# An antibody Fv against a DUF4242 domain-containing protein

The starting design is an antibody Fv that sits across helices and loops of its target, a DUF4242 domain-containing protein from Actinomycetes. All structures are predicted, and each mutation's effect is inferred from the computed interface rather than measured.

Target: MPRMVITHDVVEIERWLKGKDERAAALGAVGSDVTDFVAADGSTRIAVSATIHDRAALQALIDAPPPEVLAQMESHGVVPPLTVYVEQ

Starting design: VH: QVQLVQSGAEVKKPGASVKVSCKASGYNFYDIASHWVRQAPGQGLEWMGRIFINYGAAKYAPRLQDRVTMTRDTSTSTVYMELSSLRSEDTAVYYCARLIFQRDSPEKSSIYWGQGTTVTVSS VL: DVVMTQSPLSLPVTLGQPASISCKSSQSYVDSDASSYLNWFQQRPGQSPRRLIYKVSNRASGVPDRFSGSGSGTDFTLKISRVEAEDVGVYYCMQDYPSPWTFGQGTRLEIK

Folding the sequences together gives this model.
Amino acid sequence: MPRMVITHDVVEIERWLKGKDERAAALGAVGSDVTDFVAADGSTRIAVSATIHDRAALQALIDAPPPEVLAQMESHGVVPPLTVYVEQ
Amino acid sequence: QVQLVQSGAEVKKPGASVKVSCKASGYNFYDIASHWVRQAPGQGLEWMGRIFINYGAAKYAPRLQDRVTMTRDTSTSTVYMELSSLRSEDTAVYYCARLIFQRDSPEKSSIYWGQGTTVTVSS
Amino acid sequence: DVVMTQSPLSLPVTLGQPASISCKSSQSYVDSDASSYLNWFQQRPGQSPRRLIYKVSNRASGVPDRFSGSGSGTDFTLKISRVEAEDVGVYYCMQDYPSPWTFGQGTRLEIK
């Protein structure tokens, strides 16, 4: 199963980090081993890595988030667009 | 610097519709969401709803959800609010309030307000 | 939905004297850091609202240091240490998460 990395900006790092459990739960339907990263340079860029069980389902979730996921992204301070990297 | 410019004042009759635009301009900014807030003469601020710019998904105040529609044009950084079946109590100044992210100047990331659009509903 | 209640609704103040405005939310936030969501706005006569304070106590860019915010839980305060003539206007507290945005009723500050 491929590992994937999703990157984007956030409004505020502290606010985004508080959402860790919600993100792990939301990704739990399509993946496992969800890990959060912040930019080492102190900027507002972040990454999330996960082992993805269903790549098409993840991409659909990113491209057209349902209302509850959009509300979660708002609460975590997510700044679209999201960029996806796939393990080769 | 990010600036918001709204469309001009409107005079409408009861039962008509109004569509207000709000264009964001500037360099190196990301437009996360646009809220619409109105203010009747001598009254406080009333939240009408918000639209996520990237996805086009909107949430409306329950009292207005049957009459309000919010849309956006990402190519021009413009959002629209349309209010139908106008009543005299809809006479107000309509503000767009946009959540703007600026990566190069994170401290300037904030809520920016348009200049307001006066809508007058009278017989 | 959260209700934000301001007091006083009318605040006449002598130039150079301090002013204090209270804002109370109807419920404490489920999030342990409710302070991340409390804002204060100033609306001068004939102008759009302008953000003064975000996250309870952080001054927005360009806001004079005579403005300060404080509070926790359900009780929040905006203070102006020495009122100037340009401070005339209406002040709103606002909770910006979750949607919908919830505004207080406004406090009209006037020079007496």

Numbering is sequential along each chain, not by an antibody scheme. Binder residues carry VH or VL; all others belong to the target.

In CDR-H2, VH Phe52, VH Asn54 and VH Tyr55 cover a largely nonpolar patch around Pro65, Leu70, Met73 and Pro80. CDR-H1 meets Val79 and Pro81, while VH Phe101 of CDR-H3 lies against Asp9, Val11 and Val79. Salt bridges join VH Arg50 to Glu74, VH Arg103 to Asp9 and VL Lys55 to Glu12.

Each mutant is made from and compared with the reference, the best design so far.

## Polar contacts at Asp9 and Glu74

Problem: What does VH R103A/VL S99R do to the starting design?

Solution: It ranks worse. VH Ala103 cannot keep the salt bridge to Asp9, and a much longer arginine replaces VL Ser99, which hydrogen-bonds to Glu74. The mutant cannot be placed reliably, and either mutation could be responsible.

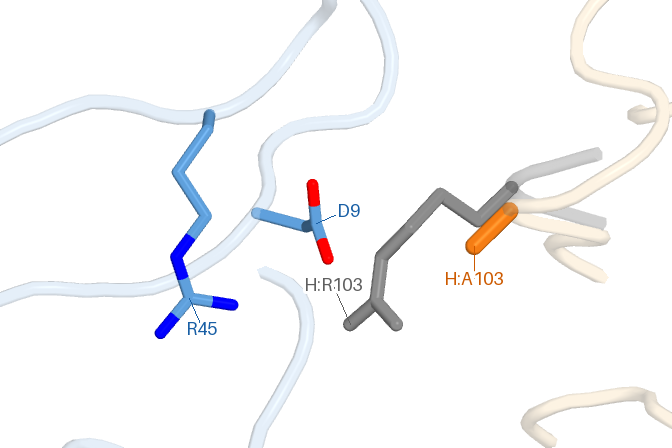
VH R103A near Asp9 and Arg45, with the old side chain gray, the new one orange and target residues blue. Each close-up shows one of several predicted models, with close polar atoms joined by dashes; the discussion ignores those that don't recur across predictions.

Problem: How does VL S99G fare alone?

Solution: This mutant ranks worse, so the starting design stays. Glycine lacks the hydroxyl that can bond to Glu74 and makes a loop more flexible. Either effect might matter, though the new pose is too uncertain to tell.

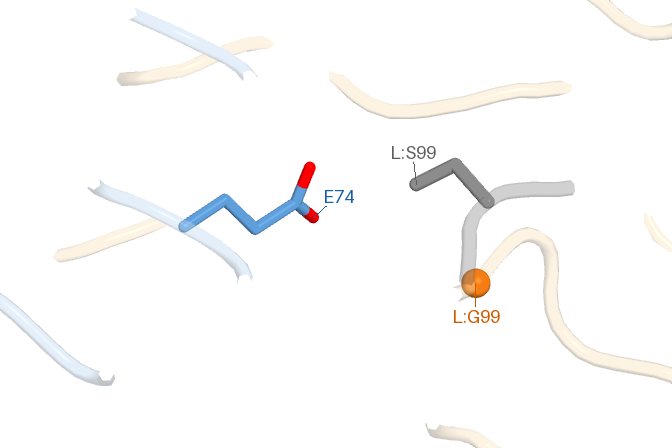
VL S99G beside Glu74.

## CDR-H1, CDR-H2 and the nonpolar patch

Problem: What follows from VH Y30I in CDR-H1?

Solution: The mutant ranks better and becomes the reference. VH Tyr30 rests on Pro81, whereas VH Ile30 meets Val79. A compact, branched hydrocarbon plausibly suits that valine better than the larger ring suits the proline.

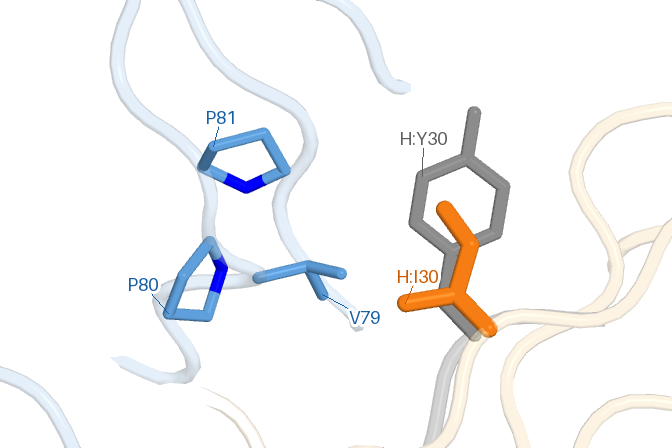
VH Y30I with Val79, Pro80 and Pro81.

Problem: Where does VH Y55L/VL Y37H rank?

Solution: It ranks far worse. In the reference, VH Tyr55 spans Pro65, Leu70, Met73 and Pro80, and VL Tyr37 in CDR-L1 leans on Arg15. The smaller replacements may cover these surfaces poorly, but no dependable pose emerges and their effects cannot be separated.

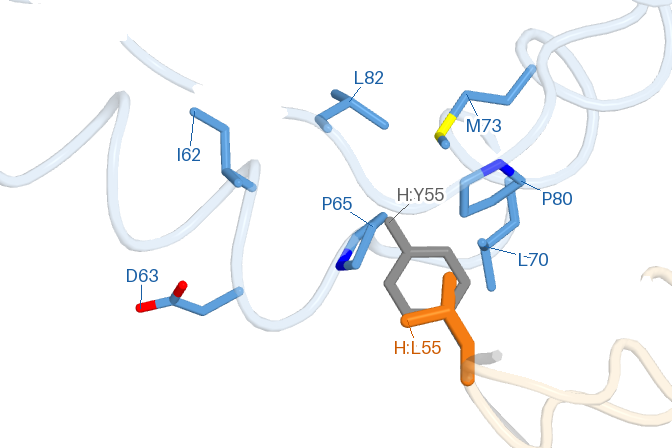
VH Y55L laid onto the reference pose, near Pro65, Leu70, Met73 and Pro80.

Problem: What is the effect of VH F52L/VH S109R?

Solution: The pair ranks better, and both mutations are carried forward. VH Leu52 keeps the phenylalanine's contact with Leu70, though here it loses the one with Glu74. In CDR-H3, VH Ser109 has no consistent partner, but VH Arg109 reaches Val11, perhaps using the hydrocarbon part of its long side chain. VL Tyr97 also gains contact with Arg15. Neither mutation can be credited alone.

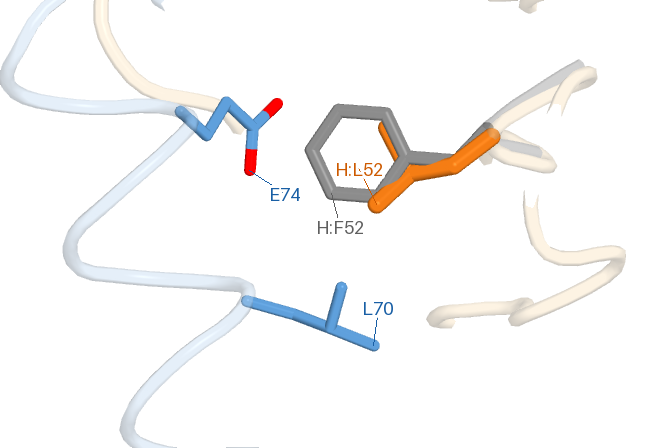
VH F52L beside Leu70 and Glu74.

## CDR-H2 and the third loops of both chains

Problem: How does VH Y55K/VH F101H compare?

Solution: It ranks far worse and is set aside. A charged lysine replaces the ring on the nonpolar patch, while a more polar histidine replaces VH Phe101 against Asp9 and Val79. Both could weaken hydrophobic packing, although there is no trustworthy pose to check.

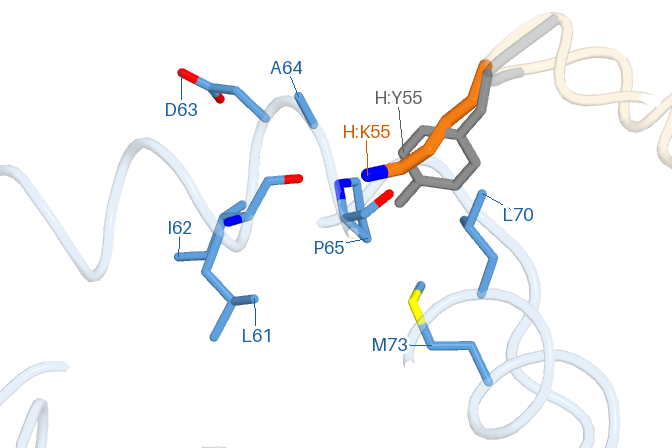
VH Y55K overlaid on the reference pose, with Ile62, Pro65, Leu70 and Met73.

Problem: What happens with VH R103E/VL Y97Q?

Solution: This combination ranks far worse. Glutamate in place of VH Arg103 would turn attraction to Asp9 into repulsion, even though it removes a positive charge near Arg45. Also gone is VL Tyr97, which lies against Arg15 and hydrogen-bonds to the backbone of Glu74 and Gly77. The new contacts are uncertain, and either loss could contribute.

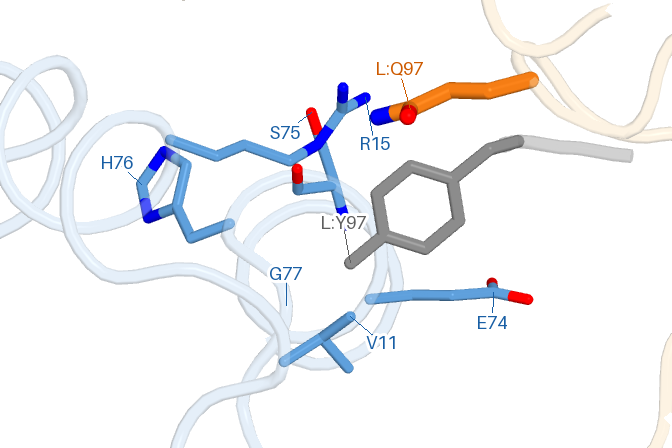
VL Y97Q laid onto the reference pose, near Arg15, Glu74, Ser75 and Gly77.

Problem: How do the neighboring mutations VH N54Y/VH Y55W fare?

Solution: Together they rank better, giving a new reference. VH Tyr54 keeps the asparagine's contact with Pro80 and adds Pro81. VH Trp55 still covers Pro65, Leu70, Met73 and Pro80, and adds a hydrogen bond to the Ile62 backbone. Aromatic faces pack well against prolines, and tryptophan offers a ring NH as a donor, so both mutations may help.

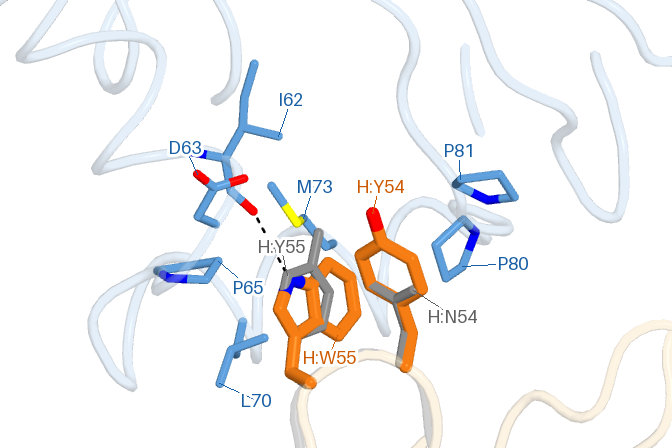
VH N54Y/VH Y55W with Ile62, Pro65, Leu70, Met73, Pro80 and Pro81.

Problem: What does VH R103Q/VL Y97L do?

Solution: It ranks about the same, and the reference stays. VH Gln103 trades the Asp9 salt bridge for hydrogen bonds to Asp9 and Thr44, touches Ser43 and puts no charge near Arg45. VL Leu97 keeps contact with Arg15 but not Ser75, and a backbone hydrogen bond appears between VL Asp33 and Arg15. The gains and losses may cancel.

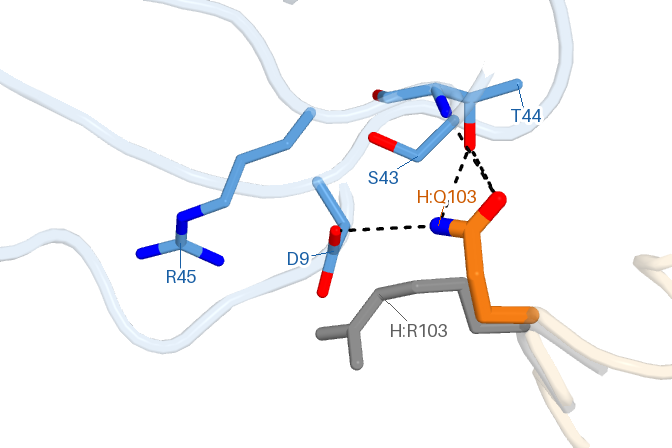
VH R103Q among Asp9, Ser43, Thr44 and Arg45.

Problem: Where does VH W55L/VL S99T stand?

Solution: The mutant ranks far worse. Leucine has neither the breadth of VH Trp55 nor its side-chain donor for Ile62. VL Ser99 only grazes Glu74 in this reference, which makes the tryptophan's loss the likelier cause, but a double mutant with an unsettled pose cannot establish that.

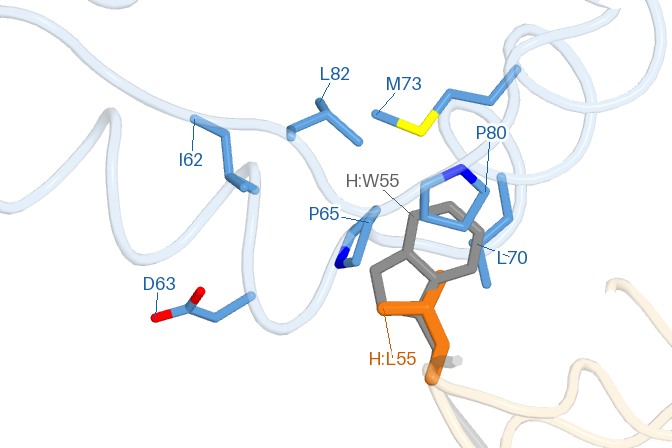
VH W55L overlaid on the reference pose, near Ile62, Pro65, Leu70, Met73 and Pro80.

## CDR-H3 around Val11

Problem: What is the result of VH F101H by itself?

Solution: It ranks worse. VH Phe101 contacts Asp9, Val11 and Val79; VH His101 hydrogen-bonds to Asp9 and stays on Val79 but loses Val11. Elsewhere, VH Lys108 leaves Thr44 and VL Asp33 meets Arg15. The new polar bond apparently does not repay the lost packing.

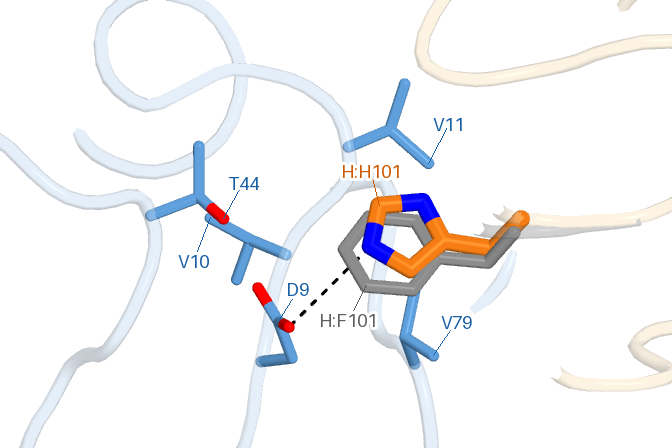
VH F101H with Asp9, Val11, Thr44 and Val79.

Problem: How does the design respond to VH K108S/VH R109H?

Solution: Its rank is essentially unchanged, and neither mutation is kept. VH Lys108 touches Thr44, whereas VH Ser108 hydrogen-bonds to the Val11 backbone. VH His109 bonds to that backbone too and retains the arginine's packing on Val11, while VL Tyr97 loses Arg15. Extra hydrogen bonds need not bring a gain, perhaps because they replace bonds to water.

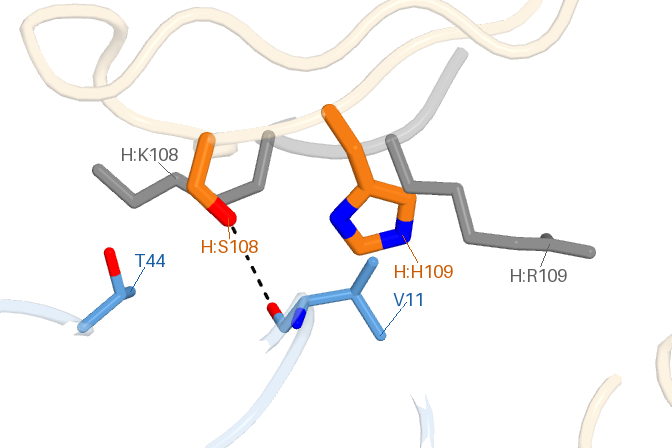
VH K108S/VH R109H beside Val11 and Thr44.

## The aromatic contacts and salt bridges

Problem: What comes of VH W55I/VH R103K?

Solution: The pair ranks far worse. VH Lys103 keeps a positive charge that could pair with Asp9, but VH Ile55 gives up the broad ring and its bond to Ile62. The latter looks the harsher change, although the prediction offers no reliable placement.

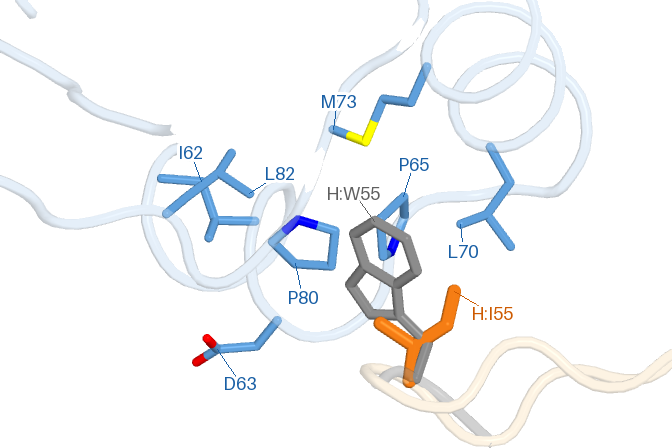
VH W55I laid onto the reference pose, with Ile62, Pro65, Leu70, Met73 and Pro80.

Problem: How does VH F101T/VL K55H fare?

Solution: It ranks far worse. VH Thr101 holds none of the phenylalanine's contacts with Asp9, Val11 and Val79, and in CDR-L2, VL His55 makes a hydrogen bond to Glu12 in place of a salt bridge. The Fv shifts: VL Asp33 gains packing on Lys18, but VH Ile30 leaves Val79, VH Lys108 leaves Thr44 and VL Tyr97 leaves Arg15. One or both original residues probably help set the orientation.

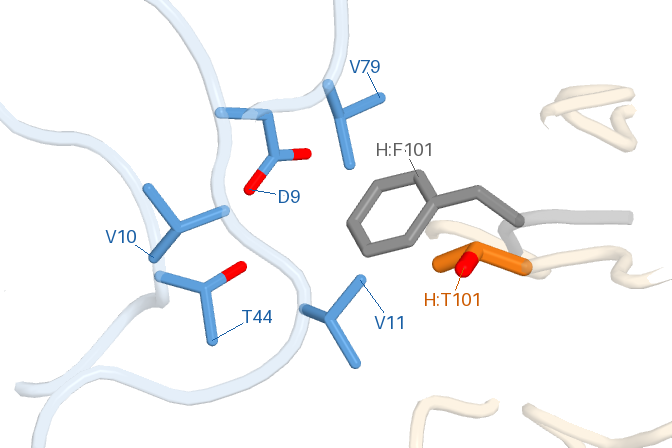
VH F101T near Asp9, Val11, Thr44 and Val79.

Problem: What is the effect of VH Y54F?

Solution: This mutant ranks far worse. Only a hydroxyl is removed, yet the Fv no longer has a convincing pose. The packing of VH Tyr54 on Pro80 and Pro81 does not explain this, since phenylalanine keeps the ring. A polar group, which the starting asparagine also has, may matter here.

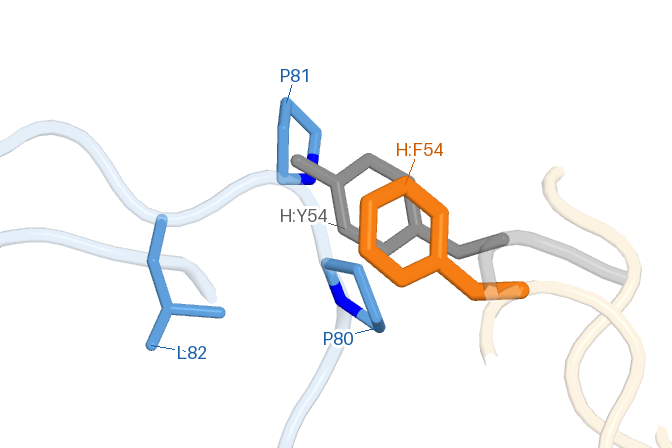
VH Y54F beside Pro80, Pro81 and Leu82.

Problem: Where does VH W55I rank on its own?

Solution: It ranks far worse, so this mutation needs no partner to cause a large drop. Its pose is uncertain, but hydrophobicity alone seems insufficient for the patch of Pro65, Leu70, Met73 and Pro80. Tyrosine and tryptophan both offer a broad, flat surface that isoleucine lacks.

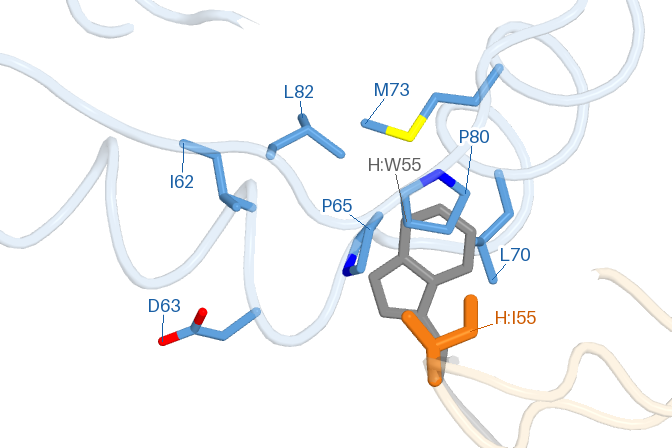
VH W55I overlaid on the reference pose, among Ile62, Pro65, Leu70, Met73 and Pro80.

## The whole interface

The best design carries VH Y30I/F52L/N54Y/Y55W/S109R. It ranks far better than the start, and its interface is predicted with confidence.

Final design: VH: QVQLVQSGAEVKKPGASVKVSCKASGYNFIDIASHWVRQAPGQGLEWMGRILIYWGAAKYAPRLQDRVTMTRDTSTSTVYMELSSLRSEDTAVYYCARLIFQRDSPEKRSIYWGQGTTVTVSS VL: DVVMTQSPLSLPVTLGQPASISCKSSQSYVDSDASSYLNWFQQRPGQSPRRLIYKVSNRASGVPDRFSGSGSGTDFTLKISRVEAEDVGVYYCMQDYPSPWTFGQGTRLEIK

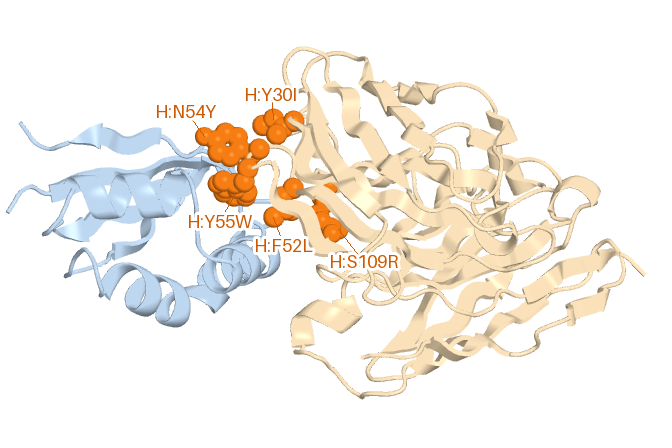
The final complex, with the target pale blue, the binder pale orange and side chains that differ from the start as orange spheres.

The predictions favor broad aromatic cover of the target's nonpolar surface: VH Trp55 across Pro65, Leu70, Met73 and Pro80, VH Tyr54 on Pro80 and Pro81, and VH Phe101 against Val11 and Val79. They also favor the compact VH Ile30 on Val79 and, as a pair, VH Leu52 on Leu70 with the long VH Arg109 on Val11.

Around this core, the modelled interface matches charges: VH Arg50 with Glu74, VH Arg103 with Asp9, VL Lys55 with Glu12 and VL Asp33 with Lys18. There is some latitude nearby, since VH R103Q/VL Y97L and VH K108S/VH R109H each hold the rank.

The clearest changes to avoid are isoleucine at VH 55, phenylalanine at VH 54, histidine at VH 101 and, at least in the starting design, glycine at VL 99. Paired mutations also caution against leucine or lysine at VH 55, threonine at VH 101, and alanine or glutamate at VH 103, where the predictions favor a side chain that can donate a hydrogen bond to Asp9.